The target here is an Imm7 family immunity protein from an unclassified Bartonella, and the sequence shown may be only one domain of it.

Target sequence: MIEYQGWMTVSGHWLEECEEDFDYQAALKTIKAEFKNKFAHENVYHENNCFIKLDFFNGLLRITAIGCNNRKTNIFQNLFDFFTFTQSVAIGSYGIFSFYDDEPSGEYKYHIYKFIKGECIHDFDPLLSSFCSME

The binder is a 93-residue minibinder.

Starting binder sequence: NSIVKEITKRYKNYVADFLESLGEELYKKIFGGDDDDGDLSLDDLLEDFEDAMAAVYYKGRIFLRKIRKVDDAEEAEELFEDFVDKLEEKYLN

Backbone model:
């Protein structure tokens, strides 16, 4: 079983002068087009206990995703790829994508990917990993 | 402070008027006789308008952050005029 959740706020850049010069409207069109391309089959995602949504929050686009699947599928990878794609289009985007995989390849830990300042940084959640550990 | 309050009020009034102008252009495309956009669906036009509004608020958020750091009225006025000029250059031509 794999469970996952994430959010991302879309921003052009972390440096103010670069953020100001960013064409936000063009980025929104690109990101929404990729969203439609990856997630057009809403019934497939819903039937597999996966939610993903785009909203505007304080004038910024926000991605919200949450799901749980019995095994790794293309759904999990498509969600993660959309987060990385969004950051590649709008380098100042920031957020978190986290998951727990109860197979040995997941190391029985809660994984966190932090998107910040153009980086995607992997770590383990120190609060949830001990709870999720098998004894 | 009073400089930030006055400029913020002008910003809010300007953005409200500017977004109204964008909405009037959308209305014209939906109900007017402009044939150069005849292939665009209503959904495409509404999405473009939503994206444009988001972009205006995106620039506005940056402007408001800059204004909070300013303690000189002349500098605050220059920041507001720059915001206005850049917005009009993008959307009124």
């Amino acid at each position: 079983m794999i469970e996952y959740q994430g959010w991302m706020t879309v921003s052009g850049h972390w440096l103010e002068e670069c953020e100001e010069d960013f064409d936000y409207q063009a980025a929104l069109k690109t990101i929404k087009a990729e969203f439609k391309n990856k997630f057009a089959h809403e019934n497939v995602y819903h039937e597999n206990n996966c939610f993903i949504k785009l909203d505007f929050f304080n004038g910024l686009l926000r991605i919200t995703a949450i799901g749980c699947n019995n095994r790794k599928t293309n759904i999990f990878q498509n969600l993660f790829d959309f987060f990385t794609f969004t950051q590649s289009v709008a380098i100042g985007s920031y957020g978190i994508f986290s998951f727990y995989d109860d197979e040995p390849s997941g190391e029985y830990k809660y994984h966190i990917y932090k998107f910040i300042k153009g980086e995607c940084i992997h770590d383990f959640d120190p609060l949830l990993s001990s709870f999720c550990s098998m004894e | 402070n009073s400089i930030v309050k006055e400029i913020t009020k002008r910003y809010k009034n300007y953005v409200a008027d500017f977004l109204e102008s964008l909405g009037e252009e959308l209305y014209k495309k939906i109900f007017g006789g402009d044939d150069d956009d005849g292939d665009l669906s209503l959904d495409d036009l509404l999405e473009d308008f939503e994206d444009a509004m988001a972009a205006v608020y995106y620039k506005g958020r940056i402007f408001l952050r800059k204004i909070r750091k300013v303690d000189d009225a002349e500098e605050a006025e220059e920041l507001f005029e720059d915001f206005v000029d850049k917005l009009e250059e993008k959307y009124l031509n």

The structures and binding effects described here are computed, not measured.

In the starting model, the binder lays its helix 2 along a helical stretch of the target, with helix 3 alongside. The early part of helix 2 is acidic and faces target lysines: E47 pairs with K36, D48 with K29, and E50 and D51 with K32. In the middle, A54 rests on the target's F56, A55 on Q25, and Y58 packs against E19, Y24 and L60 while its side chain hydrogen-bonds to the backbone of G12 and E19. The later part is basic and faces target acids: R61 pairs with E19, R65 with E16 and E19, and K66 with E20. I62 packs on E19 and E20. From helix 3, K86 pairs with the target's E20 and K90 with D23, Y91 hydrogen-bonds to Q25, and D82 sits near E20, a like charge.

Each design below is compared with the running best, which at first is this starting binder.

## A54G with R65Y

This design makes two edits on helix 2, and it ranks worse, so the running best stays put. A54 was packed on the target's F56; G54 has only slight contact with Y24, L28, F56 and G59. R65 held salt bridges to E16 and E19, while Y65 settles on nothing. Tyrosine has no positive charge to offer those acids, which probably hurts, but the two edits can't be separated here.

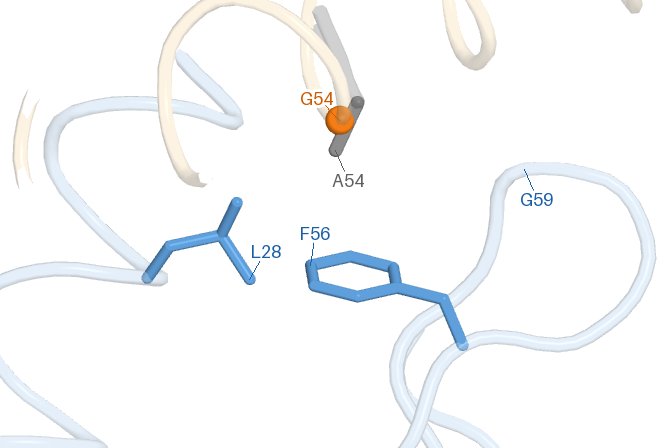
Close-up of A54G, with the old side chain in gray, the new one in orange and target residues L28, F56 and G59 in blue. These views use one predicted model apiece and draw its polar contacts as dashes; a bond that most other predictions lack is treated as absent in the text.

## D51L

Swapping this helix 2 acid for leucine is favored by the calculation, and L51 is carried forward. D51 packed on the target's L28 and paired with K32. L51 gives up that salt bridge and instead packs on Q25, L28 and K29. A plausible reason is that a larger, greasy side chain covers L28 and its neighbors better than a short charged one.

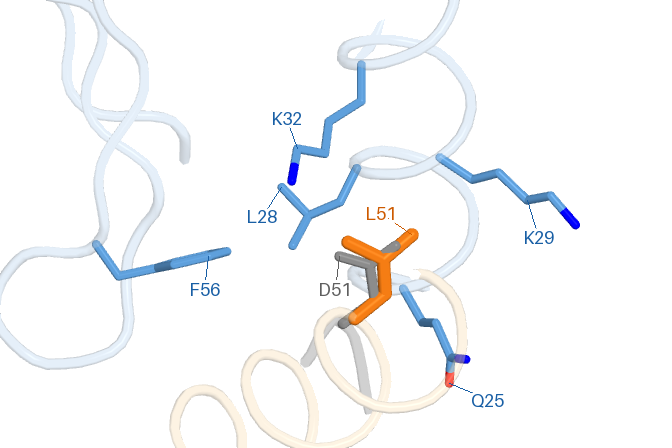
Close-up of D51L with target residues Q25, L28, K29, K32 and F56.

## K59Q with Y91W

One edit is on helix 2 and the other on helix 3. Together they are predicted to bind more tightly, and both join the running best. K59 had only a glancing contact with the target's E20; the side chain of Q59 hydrogen-bonds to that residue's backbone. W91 keeps the hydrogen bond to Q25 that Y91 had. Nearby, K86 now packs on E20 and D82 is no longer close to it, though L51 loses its packing on Q25. The new Q59 bond may help, since glutamine is polar enough to make it, but the gain belongs to the pair.

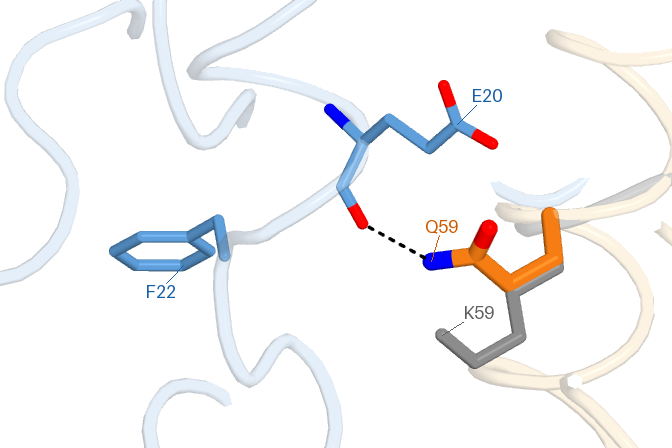
Close-up of K59Q with target residues E20 and F22.

## D48P with A55P

Two prolines go into helix 2, and predicted affinity decreases by a large margin. The running best is kept. D48 had a salt bridge with the target's K29, and P48 has no lasting contact. P55 still packs on Q25, as A55 did. E50 picks up a salt bridge with K32 and the backbone of L51 a hydrogen bond to Q25, but A54 comes off F56, K66 off E16 and K86 off E20. Proline disrupts helices, so the likely problem is the helix itself, more than any one lost contact.

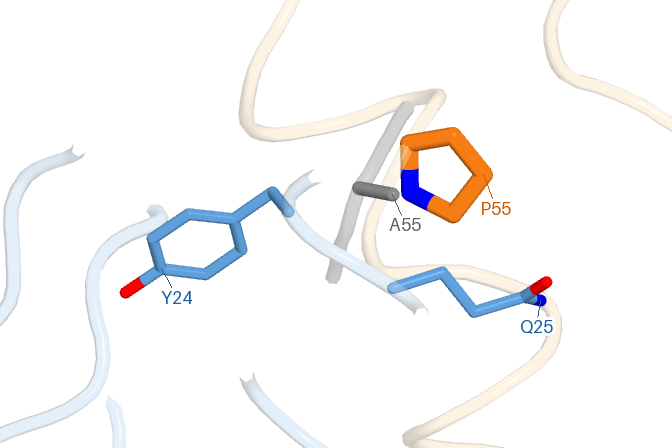
Close-up of A55P with target residues Y24 and Q25.

## R61W

This single edit on helix 2 ranks worse and isn't adopted. R61 did two jobs, pairing with the target's E19 and packing on L60. W61 keeps the packing but not the salt bridge. R65 also loses its pairing with E16, while K86 gains one with D21. The simplest inference is that tryptophan's bulk doesn't make up for the missing positive charge beside an acidic patch.

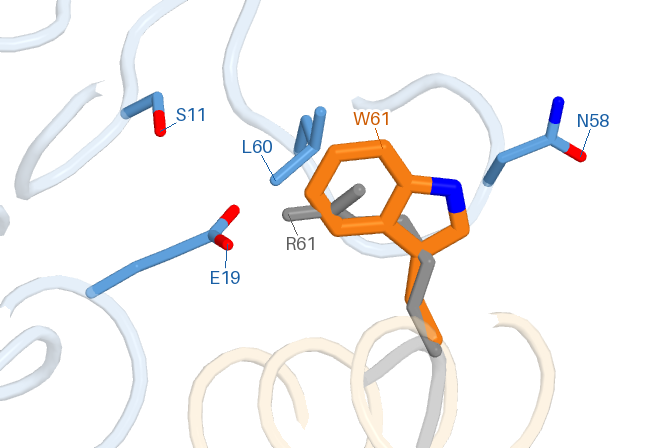
Close-up of R61W with target residues S11, E19, N58 and L60.

## R65W

Here the edit is one helical turn further along, and the calculation strongly disfavors it; the running best is unchanged. R65 bridged the target's E16 and E19, and W65 finds no stable partner. Y58 also drops its hydrogen bond to the backbone of G12. E50 gains a salt bridge with K32 and packing on F56, which evidently isn't enough. As with R61W, an uncharged side chain has replaced a positive one facing acids, and that probably accounts for much of the loss.

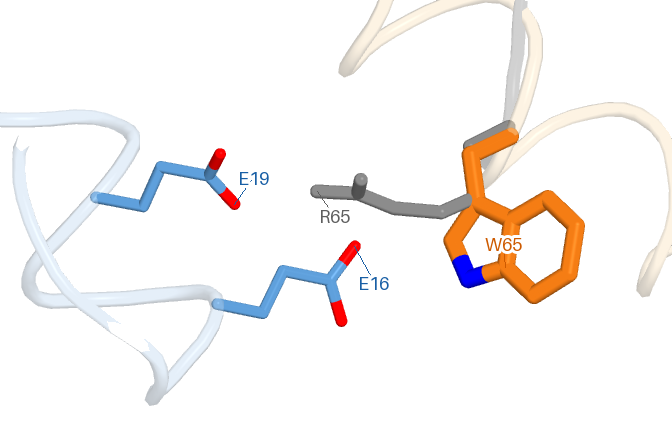
Close-up of R65W with target residues E16 and E19.

## K86F

This helix 3 edit leaves the ranking about where it was, so K86 stays. That is surprising from the contacts alone: K86 packs on the target's E20 and forms a salt bridge with it, and F86 does neither. Perhaps this particular charge pair adds little in the model, but the contacts don't settle it.

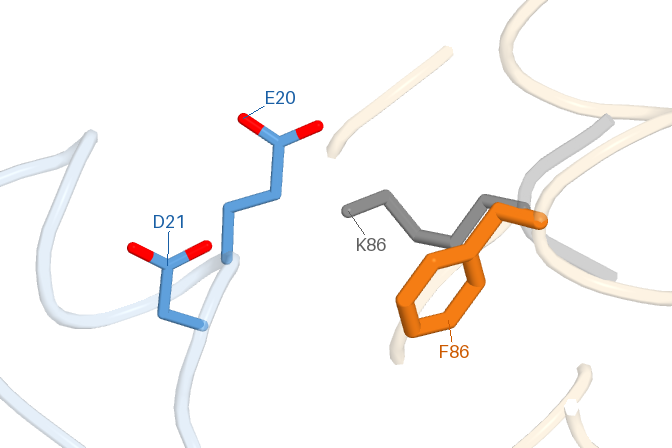
Close-up of K86F with target residues E20 and D21.

## E50V with I62L

Both edits are on helix 2, and the pair ranks far worse than the running best, which carries on without them. E50 had only light contact with the target's K32, and V50 has none to speak of. L62 packs on E19 and E20 just as I62 did. Elsewhere, R65 loses its salt bridge with E16. Removing a negative charge near K32 may matter, but these modest changes don't explain so large a drop, and neither edit can be singled out.

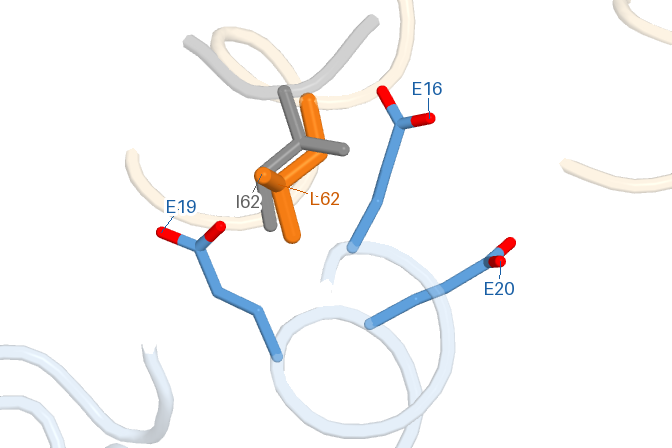
Close-up of I62L with target residues E16, E19 and E20.

## Y58Q with I62T

These edits hit the middle of helix 2, and the design is predicted to bind far more weakly. Neither is kept. Y58 packed on the target's E19, Y24 and L60 and hydrogen-bonded to the backbone of G12 and E19; I62 packed on E19 and E20. The model can't place Q58 or T62 with confidence, so there are no new contacts to read. Both replacements are smaller and less greasy, which would be expected to weaken packing, though the share of each is unknown.

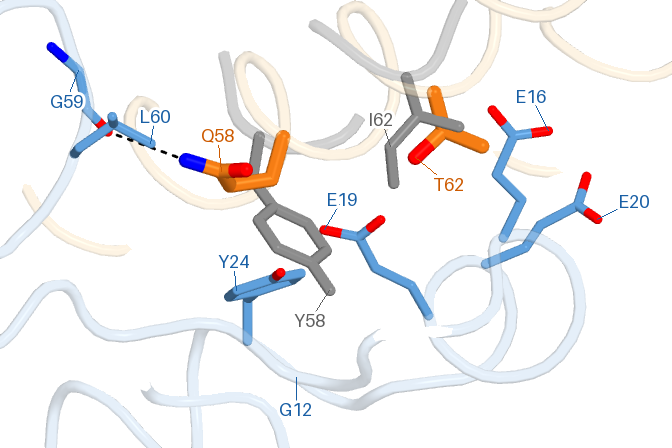
Close-up of Y58Q and I62T with target residues G12, E16, E19, E20, Y24, G59 and L60.

## R61M with I62A

Another neighboring pair on helix 2, and another large fall in the ranking; R61 and I62 remain. R61's salt bridge with the target's E19 and packing on L60 both vanish, with M61 making no lasting contact. A62 keeps just a light touch on E20. Hydrogen bonds from Y58 and Q59 to the backbones of E19 and E20 go too, as does R65's pairing with E16. New packing by L51 on K32, Y57 on G59 and W91 on Q25 doesn't compensate. Lost charge and lost bulk both look costly, but they come together here.

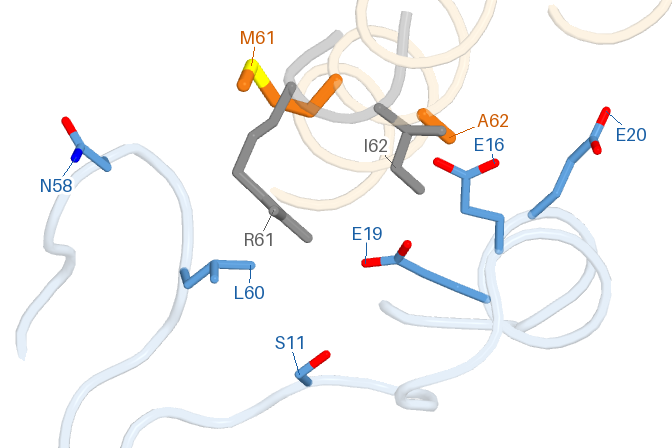
Close-up of I62A and R61M with target residues S11, E16, E19, E20, N58 and L60.

## L51F

Trading leucine for phenylalanine on helix 2 makes next to no difference to predicted affinity, and L51 is retained. F51 packs on the target's L28 and K29, as L51 did, and adds K32. D48 gains a hydrogen bond to Q25, and E50 packs on F56. Since both side chains are greasy and cover much the same surface, a near tie is reasonable, even if the extra contacts might have suggested more.

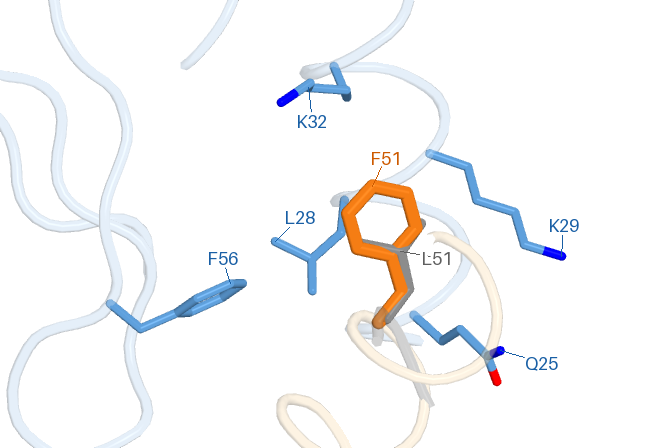
Close-up of L51F with target residues Q25, L28, K29, K32 and F56.

## L51N with A54E

This pair on helix 2 ranks better, so N51 and E54 both enter the running best. L51 packed on the target's L28 and K29; N51 still packs on L28 and hydrogen-bonds to K32. A54 only packed on F56, whereas E54 does that and forms a salt bridge with K32. E50 now pairs with K32 as well, A55 packs on Y24, and Y57 on F56. Added negative charge near a lysine is a sensible explanation, but the improvement can't be divided between the edits.

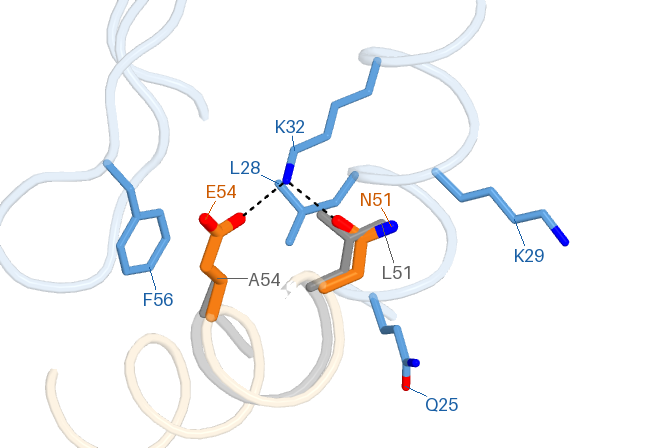
Close-up of L51N and A54E with target residues Q25, L28, K29, K32 and F56.

## R65K

Replacing one basic side chain with another on helix 2 scarcely moves the prediction, and R65 stays. R65 pairs with the target's E16 and E19, while K65 keeps only E19. The positive charge survives the edit, which probably explains why so little changes.

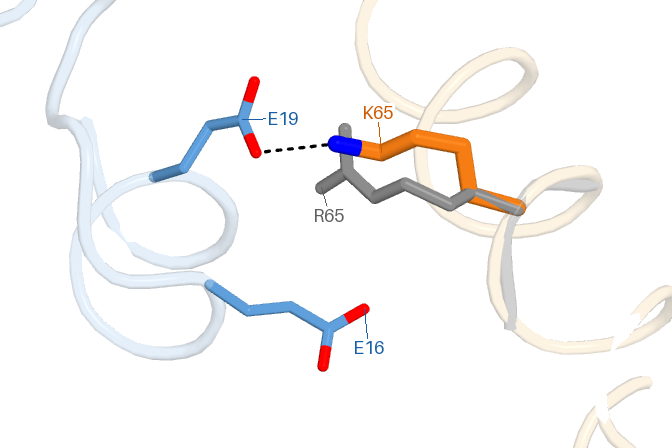
Close-up of R65K with target residues E16 and E19.

## D48S

Near the start of the helix 2 interface, this lone edit is heavily disfavored by the calculation and is dropped. In the running best, the backbone of D48 hydrogen-bonds to the target's Q25; S48 has no steady contact. The disturbance spreads: N51 loses L28 and K32, and A55 loses Y24, while R65 pairs with E20 and K66 packs on it. Serine lacks aspartate's negative charge, which may be missed on a side rich in target lysines, though the contacts don't show it directly.

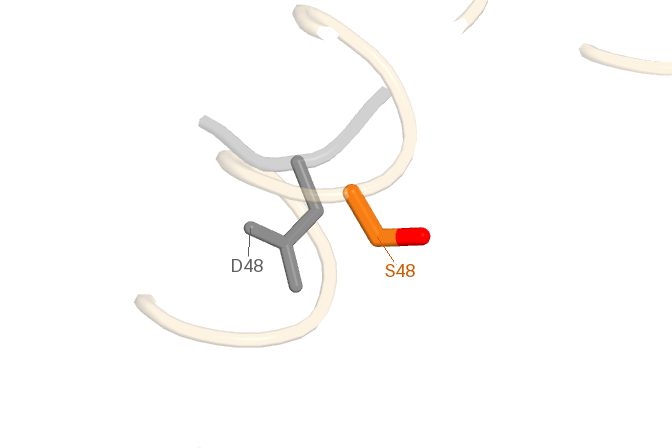
Close-up of D48S, with the old binder laid onto the new pose; no target residue is close enough to be drawn.

## E47Q with K86A

This design neutralizes one charge on helix 2 and one on helix 3, and it ranks far worse, leaving the running best as it was. E47 had a salt bridge with the target's K36; Q47 only brushes K32. K86 packed on and paired with E20, and A86 reaches nothing. D48's backbone bond to Q25 and N51's contacts with L28 and K32 also disappear, while R65 and K66 shift onto E20. K86F cost almost nothing in an earlier background, which hints that losing the charge at E47 matters more, without proving it.

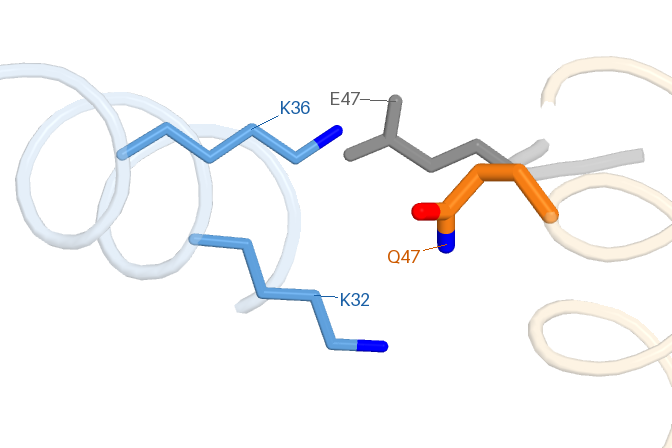
Close-up of E47Q with target residues K32 and K36.

## Y58K with R65N

With both edits on helix 2, predicted affinity decreases sharply, and neither is adopted. Y58 packed on the target's E19, Y24 and L60 and bonded to the backbone of E19, and R65 paired with E16 and E19. Neither K58 nor N65 is placed confidently, so their contacts can't be judged. The pair removes an aromatic ring and a positive charge, both plausible losses, but they aren't tested separately.

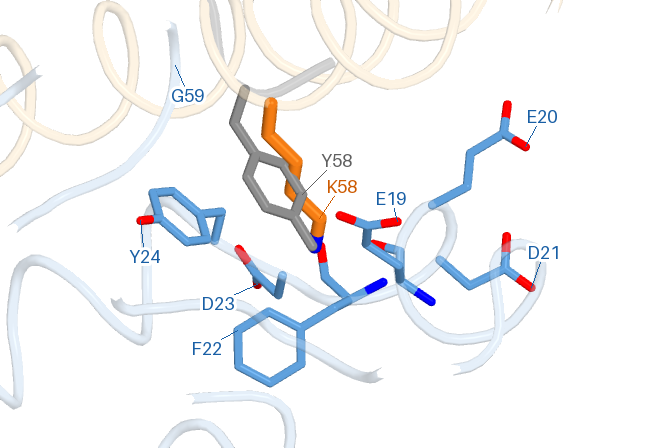
Close-up of Y58K, with the variant laid onto the earlier design's pose and target residues E19, E20, D21, F22, D23, Y24 and G59.

## Where the binder ends up

The overall best is the design that added L51N and A54E. Relative to the start it carries D51N, A54E, K59Q and Y91W. It ranks far better than the starting binder, and its modelled interface is confident.

Final binder sequence: NSIVKEITKRYKNYVADFLESLGEELYKKIFGGDDDDGDLSLDDLLEDFENAMEAVYYQGRIFLRKIRKVDDAEEAEELFEDFVDKLEEKWLN

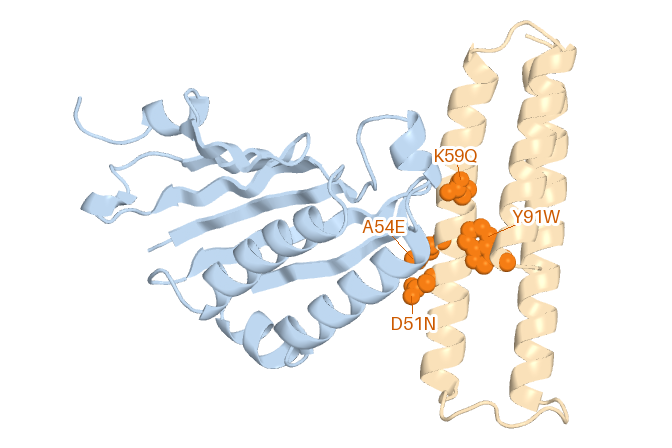
The whole final complex, with the target in pale blue, the binder in pale orange and the side chains that differ from the start as orange spheres.

## What this target wants from a binder

The predictions favor a helix that is acidic at one end, aromatic and greasy in the middle, and basic at the other end.

At the acidic end, facing the target's K32 and K36, they favor glutamate at 47, 50 and 54 and aspartate at 48. Only D48 has single-edit support, from the poor ranking of D48S; evidence for the others comes from paired edits. Position 51 is more forgiving: leucine beats aspartate, phenylalanine matches leucine, and asparagine does well alongside E54.

In the middle, Y58 and I62 look like anchors against E19, E20, Y24 and L60. Every replacement tried at either ranks far worse, though always in company with another edit. Q59 and W91 are favored as a pair.

At the basic end, facing E16 and E19, position 65 needs a positive charge: lysine does about as well as arginine, while tryptophan is far worse. R61 is also worth keeping, since tryptophan there ranks worse even with its packing on L60 intact. K86 seems more replaceable, at least by phenylalanine.

What to avoid, then, is uncharged side chains at 61 and 65, loss of the acid at 48, and, more tentatively, prolines within the helix and smaller or more polar side chains at 58 and 62.